# Mutating a minibinder against an SCP-2 family protein

The target was an SCP-2 sterol transfer family protein from Lentzea atacamensis.

Target sequence: MTVYALTPSGQELEPALLALGRWGARQLGDPQPGDHVSVEGVTLNLRAAFQPQEAAGVTASWEIHARDFVLHAVLTDGKLETGVGPHPDKPDLVITANLADDELASYRAIVRAAKSGRVDVSGRRKLLDTFLRVFTVPAA

Starting binder sequence: MFLYEYVEIFSGFNSDVIINGAMGLYGLLSNLKFGITDEEKRELKKLVKELIYSDSEEEREESIEKLRERLKEVFFQ

Co-folded model of the target and the binder:
């Protein structure tokens, strides 16, 4: 696949694309039967939801569990790294999202569980609030 | 046509921006009032979902190409 190079003006569109994605995510809603969700997809959605301005100077790490999905996120002085699977070392906070039986393990479902308190946490509990601030939460 | 060029633009970024672009396209299609049939809109939204939920770079590239081709057929006929 050919990769197109954008001009400096074109590259300035990234913030606009991210904003439009947050709006479009609300239109998309929850995954439906027949939609394919994967831990790889959720990990990409988490990275896409990242708000760098909220992460300035933050150093923190999370491991997130939802059903069989496990993924991790590491902030080092505001710089984000994500990956599929357990945190390679010791995360600051482990978040286990308690999803309803009929909920697919999507990014939206994980965030909804965390906001509604349907989570079990282990570690530095204050970092749950940090997680919800740093990663954009779609409305509805 | 704006939607085809929009896909060209976001496909030039990295994976997380591509996914955001696709989610934005889903929103745009959901709010399109005219210019395509309901069936064409439904079909395009299905292709956009395939892109949003893709599992690998290969699947993402394939989904983008299918989306490009269908957008051309719907809007450039």
């Amino acid at each position: 696949m050919t990769v197109y190079a954008l001009t400096p003006s074109g590259q300035e569109l990234e913030p606009a694309l991210l904003a439009l994605g947050r709006w479009g995510a609300r239109q998309l809603g929850d995954p439906q039967p027949g939609d394919h969700v994967s831990v790889e997809g959720v990990t990409l959605n988490l990275r896409a939801a990242f708000q760098p301005q909220e992460a300035a100077g933050v150093t923190a790490s999370w491991e997130i569990h939802a059903r069989d999905f496990v993924l991790h996120a590491v902030l080092t002085d505001g710089k984000l790294e994500t990956g599929v699977g357990p945190h390679p070392d010791k995360p600051d906070l482990v978040i286990t999202a308690n999803l309803a039986d009929d909920e697919l393990a999507s990014y939206r479902a994980i965030v909804r569980a965390a906001k509604s308190g349907r989570v079990d946490v282990s570690g530095r509990r204050k970092l749950l609030d940090t997680f919800l601030r740093v990663f954009t939460v779609p409305a509805a | 046509m704006f939607l085809y060029e929009y896909v060209e633009i976001f496909s030039g970024f990295n994976s997380d921006v591509i996914i955001n672009g696709a989610m934005g396209l889903y929103g745009l299609l959901s709010n399109l009032k005219f210019g395509i049939t309901d069936e064409e809109k439904r079909e395009l939204k299905k292709l956009v979902k395939e892109l949003i939920y893709s599992d690998s770079e290969e699947e993402r590239e394939e989904s983008i190409e299918k989306l490009r081709e269908r957008l051309k057929e719907v809007f450039f006929q």

All structures and outcomes here were predicted by computation, and none was measured.

1. Carrying G27->A and K49->E, the binder was predicted to bind far worse than the starting design. Binder G27 had grazed target W23, G24 and Q27, while K49 had formed a salt bridge with target D35. No reliable pose emerged, but crowding by the methyl group and repulsion between the acids were both plausible.

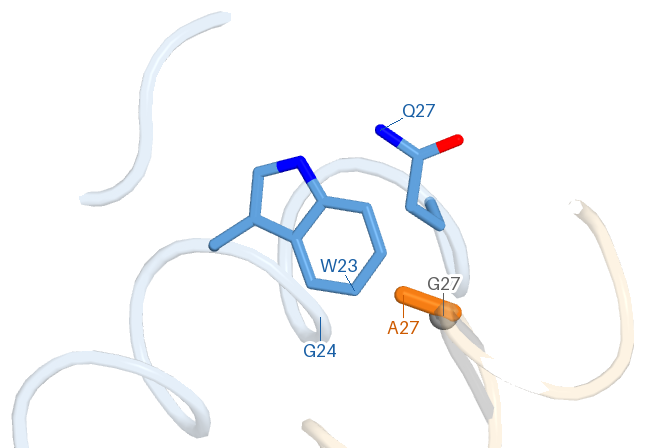
G27->A laid onto the earlier pose, with the old residue gray, the new one orange, and target W23, G24 and Q27 blue. Here and below, any dashes link polar atoms that lie close in one sampled model; a bond that most other predictions lack is treated as absent in the text.

2. Introducing F10->E and F13->M gave a large decline in predicted binding. Both phenylalanines had rested on target L17, with F13 also reaching target L6, Q11 and E14. The variant could not be placed confidently, perhaps because a charge suited this greasy patch poorly.

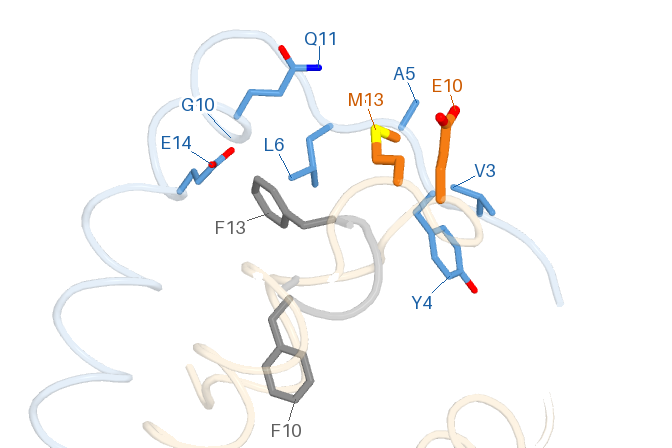
F10->E and F13->M laid onto the earlier pose near target L6, Q11 and E14.

3. When the binder took on Y6->F, Y26->R and E61->Y, its predicted engagement was severely impaired. Y6 had lain against target L17 and L20, and Y26 against target Q27 and L28, while E61 had no lasting contact. The tyrosine replacements were the likelier causes, though no dependable pose confirmed it.

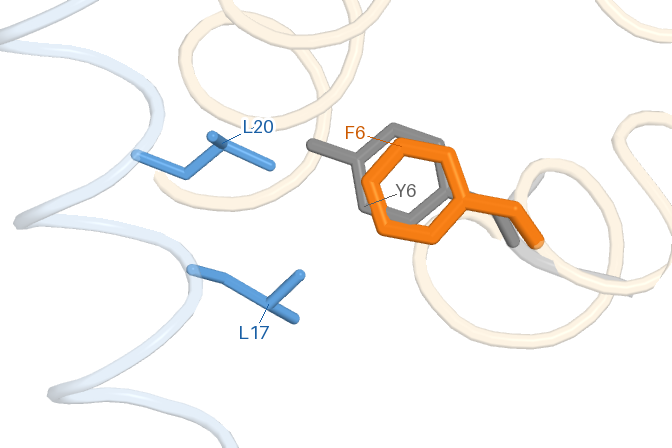
Y6->F beside target L17 and L20.

4. With D16->Y, N20->Q and V48->T, the binder was expected to bind much like the starting design. Y16 kept the contact with target R47 and added target L18. Q20 touched target A48 but lacked the asparagine's hydrogen bond to its backbone, so gains and losses may have cancelled. Binder position 48 made no steady contact either way.

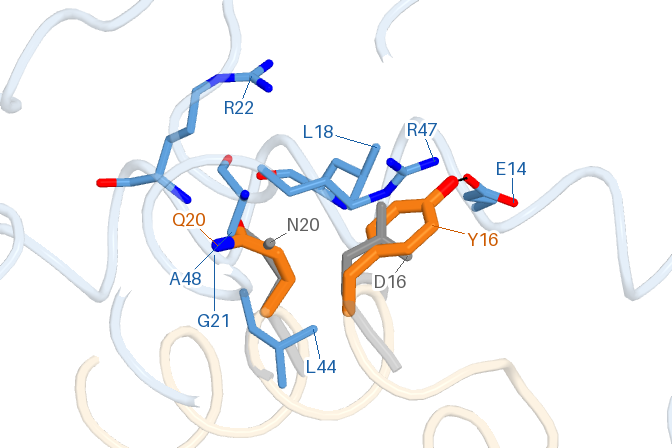
D16->Y and N20->Q among target L18, G21, R47 and A48.

5. Introducing I9->L and L28->N produced no real shift in predicted binding. L9 settled against target L13, which isoleucine had only brushed, while N28 gave up most of the leucine's contact with target W23. It looked like an even trade, and neither mutation was kept.

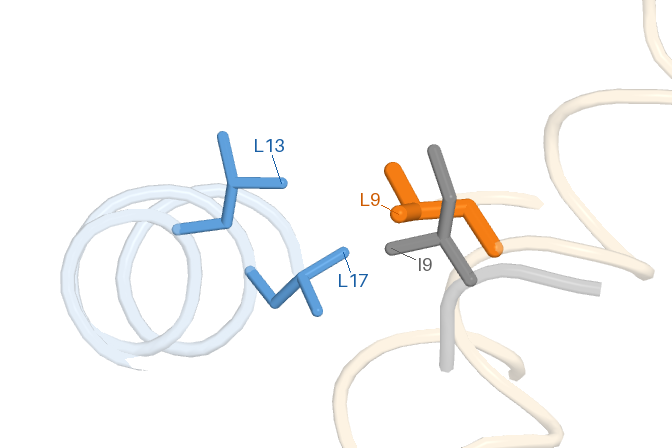
I9->L beside target L13 and L17.

6. Once the binder took on I9->M, G27->F and D55->P, its modelled engagement was greatly impaired. I9 and G27 had made only glancing contacts, whereas D55 had hydrogen-bonded to target H36 and S38. A ring replacing glycine may not have fitted, but no trustworthy pose showed the cause.

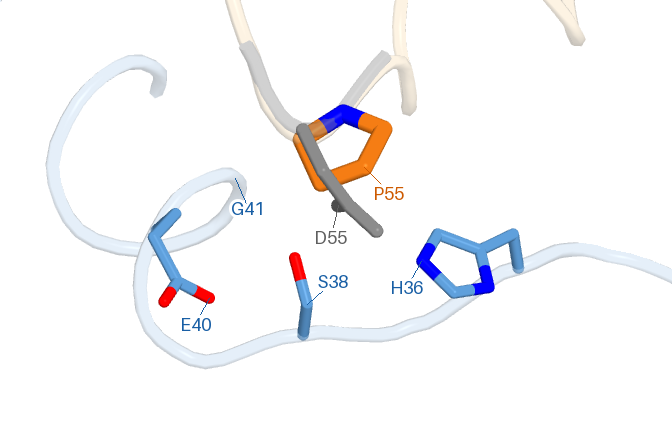
D55->P near target H36, S38 and E40.

7. Carrying G24->A, L28->A and D55->P, the binder was predicted to bind like the starting design, which remained the best design so far. A24 gained packing against target L20, A28 scarcely reached target W23, and P55 lost the hydrogen bonds to target H36 and S38. Proline's tolerance here cast suspicion on the other mutations in design 6.

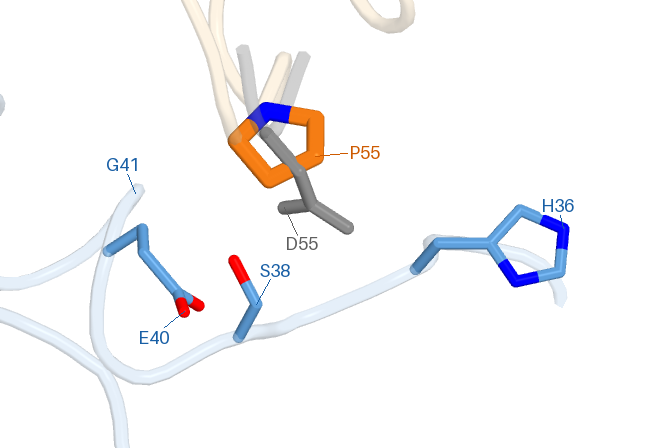
D55->P with target H36, S38, E40 and G41.

8. Introducing E8->Q, I19->F and Y53->K brought a steep decline in computed binding. E8 and I19 had been marginal to the interface, but Y53 had leaned on target P31 and D35. Aromatic rings sit well against proline, so that loss may have mattered, although the new pose was unresolved.

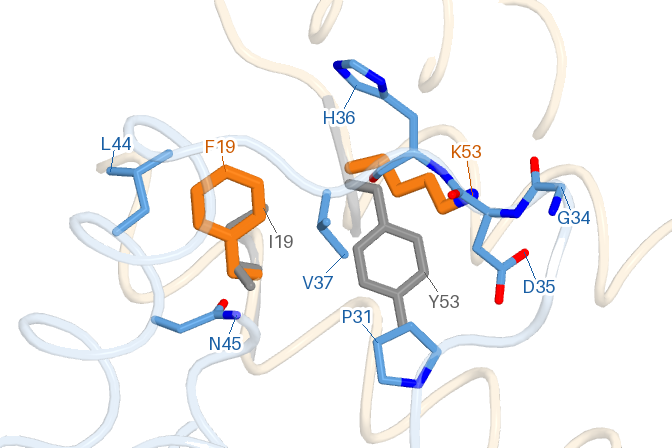
Y53->K and I19->F laid onto the earlier pose near target P31, D35, L44 and N45.

9. When the binder acquired N20->D and I52->G, its predicted engagement was badly impaired. N20 had contacted target L18 and G21 and bonded to the backbone of target A48, while I52 had covered target L28. No convincing pose remained. Burying a charge could have been costly, as could a glycine that removed packing and loosened helix 3.

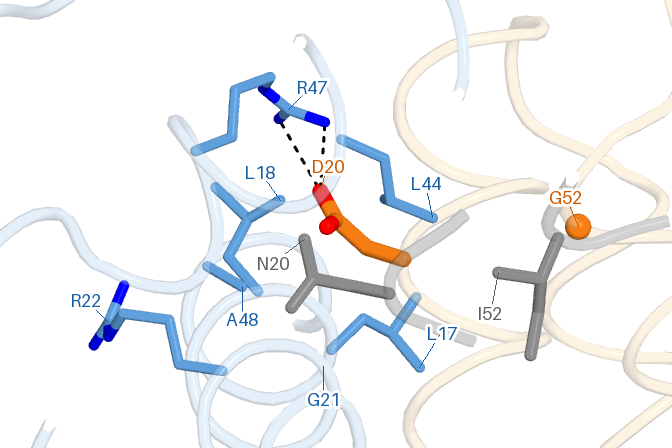
N20->D and I52->G, with target L18, G21 and A48.

10. With Y6->M, G24->S and G27->F, the binder was expected to bind far worse than the starting design. Y6 had touched target L17 and L20, and both glycines had skimmed target W23 and G24. The pose became uncertain; as in design 6, bulk at binder position 27 may have held the helices apart.

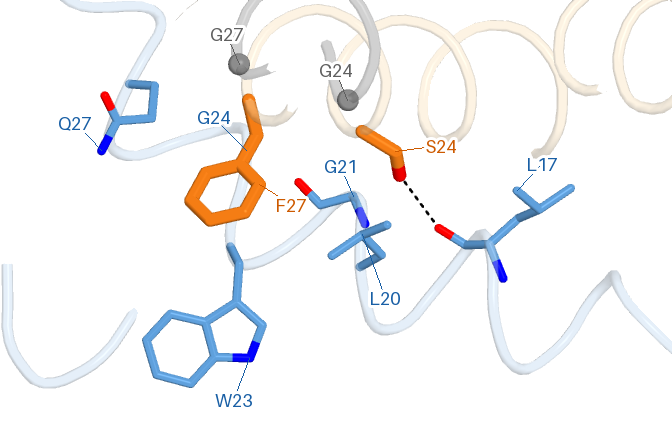
G24->S and G27->F facing target L20, W23, G24 and Q27.

11. Introducing F10->H, G12->K and V17->A led to a large drop in predicted binding. F10 and V17 had both pressed on target L17, while G12 had only grazed target Y4. Poorer hydrophobic cover for that leucine was a reasonable guess, with no secure pose to check.

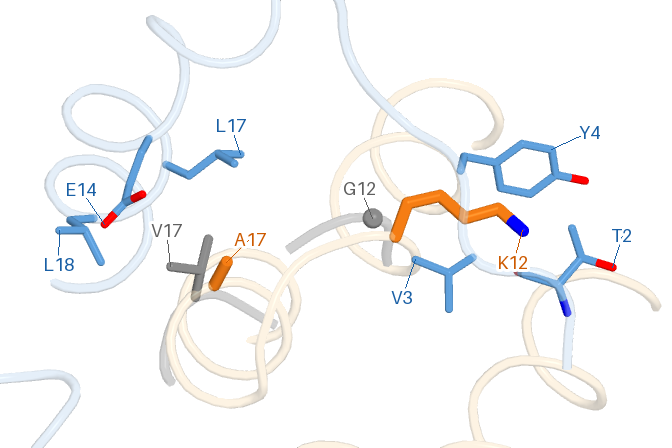
G12->K and V17->A laid onto the earlier pose near target Y4, E14 and L17.

12. When the binder took on F10->Y and D55->E, its modelled engagement was impaired, though less drastically. These added a hydroxyl to the ring that had met target L17 and lengthened the acid that had bonded to target H36 and S38. With the placement uncertain, neither could be singled out.

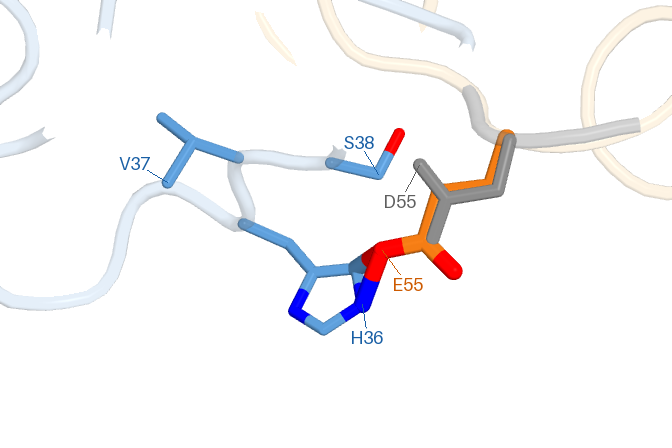
D55->E beside target H36, V37 and S38.

13. Carrying D16->Y and L28->M, the binder was predicted to bind better than the starting design, and became the best design so far. Where aspartate had touched only target R47, Y16 spread across target E14, L18, L44, R47 and A48 and hydrogen-bonded to that glutamate. A ring with a polar tip seemed well suited to this mixed surface. Binder position 28 shifted from target W23 to L20, and N20 lost its bond to the target backbone. D16->Y had brought no net gain in design 4, so the credit stayed with the pair.

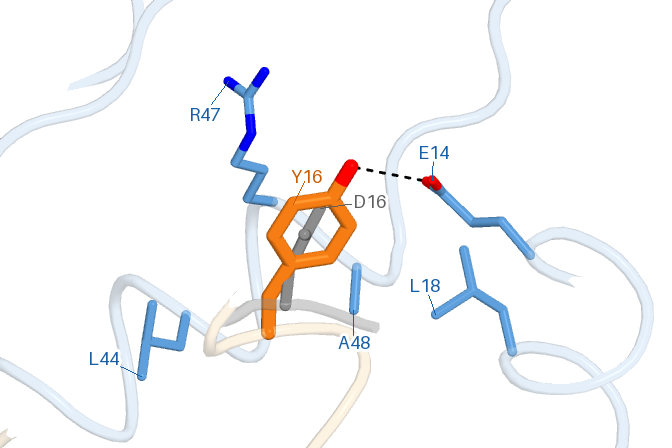
D16->Y among target E14, L18, L44, R47 and A48.

14. Introducing F10->K and D55->W into design 13 gave a sharp decline in predicted binding. Lysine put a charge where F10 had met target L17, and tryptophan replaced a small hydrogen-bonding partner of target H36. Either might explain why no credible pose was found.

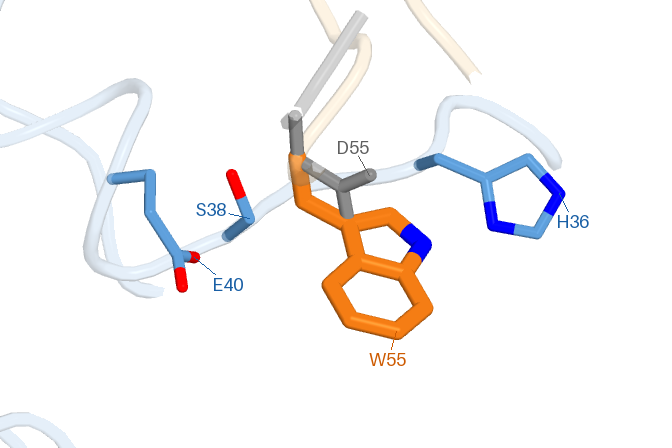
D55->W near target H36, S38 and E40.

15. When the binder took on N20->Q and M23->I, its predicted engagement was enhanced over design 13, and both were kept. The longer Q20 retained target L18 and G21, reached target A48 and hydrogen-bonded to target N45. I23 added target G24 to methionine's contacts with target G21, A25 and L28, probably nesting where small residues left the helix exposed. Elsewhere, binder M28 picked up target W23, S30 met target Q27, and S56 made a backbone hydrogen bond with target E40.

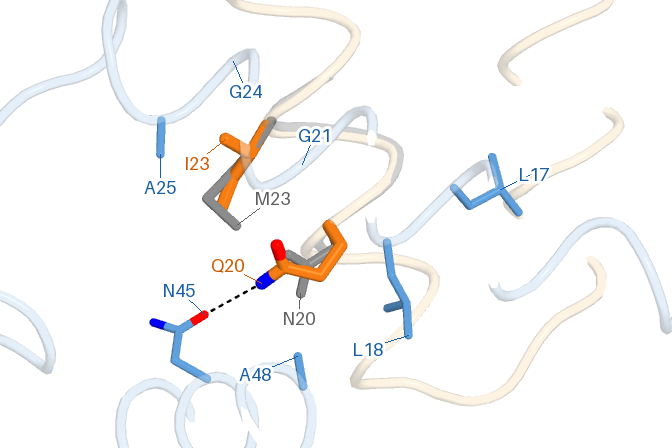
N20->Q and M23->I against target G21, G24, A25, N45 and A48.

16. With Y6->R, Q20->R and I23->V, the binder was expected to bind far worse than design 15. Arginines replaced the ring on target L17 and L20 and the amide bonded to target N45, while valine shortened the side chain over target G21 and G24. Long, charged residues probably fitted poorly, but the pose was too doubtful to tell.

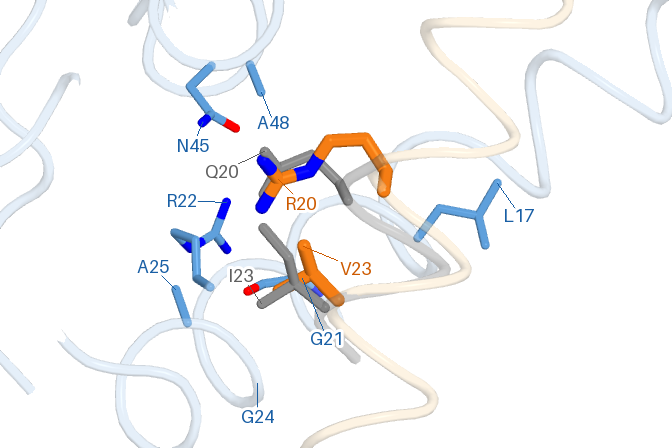
Q20->R and I23->V near target G21, G24, A25 and N45.

17. Introducing Y6->A, Y26->F and Y53->W caused a large decline in computed binding. A6 lost the tyrosine's hold on target L17 and L20, and Y16 no longer packed against target E14. F26 kept target Q27 and L28, while W53 kept target P31 and H36 and exchanged target D35 for V37. Losing the ring at binder position 6 was the leading suspect, though it was never tested alone.

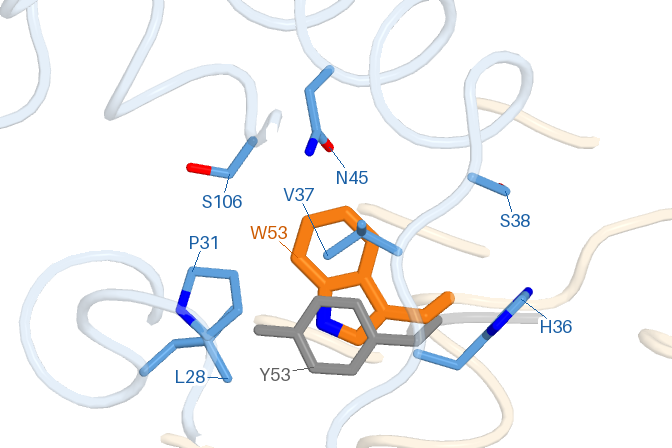
Y53->W beside target P31, H36 and V37.

18. Once the binder took on G12->Q, L32->F and Q77->N, its predicted engagement was enhanced over design 15, making this the best design so far. F32 reached target W23, where leucine had made no steady contact, and neighbouring N31 gained target W23 and Q27. Q12, like glycine, merely brushed target L6, and position 77 stayed out of the interface. The aromatic pairing was a plausible explanation, but no design isolated it.

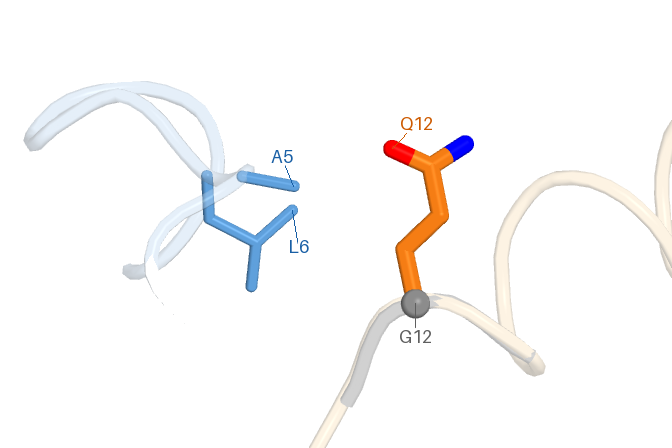
G12->Q beside target A5 and L6.

19. Carrying V17->A, M28->L and K49->Q, the binder was predicted to bind far worse than design 18. A17 lost target L17, binder L28 kept target W23 but lost target L20, and Q49 could not form the salt bridge with target D35. Y16 also let go of target E14, so several losses probably added up.

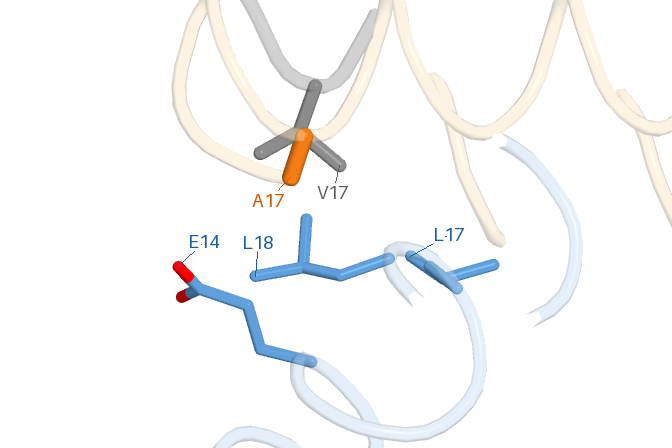
V17->A facing target E14, L17 and L18.

The best overall was design 18, which carried G12->Q, D16->Y, N20->Q, M23->I, L28->M, L32->F and Q77->N. It had a confidently modelled interface and was predicted to bind far better than the start.

Final binder sequence: MFLYEYVEIFSQFNSYVIIQGAIGLYGMLSNFKFGITDEEKRELKKLVKELIYSDSEEEREESIEKLRERLKEVFFN

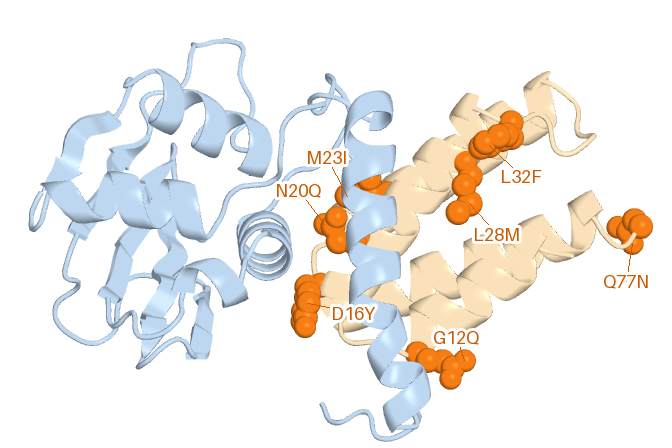
The final complex, with the target pale blue, the binder pale orange and the side chains that differ from the start as orange spheres.

The predictions favored hydrophobic cover along the target's helical face: binder Y6, F10, F13 and V17 around target L17, I23 over target G21 and G24, M28 and F32 at target W23, and Y26 and I52 on target L28. They also favored polar groups long enough to reach a partner, with binder Y16 bonding to target E14, Q20 to target N45, and a positive K49 pairing with target D35, near the Y53 ring on target P31.

They disfavored designs that added a side chain at binder G27, replaced Y6 or F10, trimmed V17 or I52, put a charge at position 20, or removed the charge at 49. Binder positions 28 and 55 tolerated some substitutions. Because mutations always came in groups, each single-position preference remained an inference.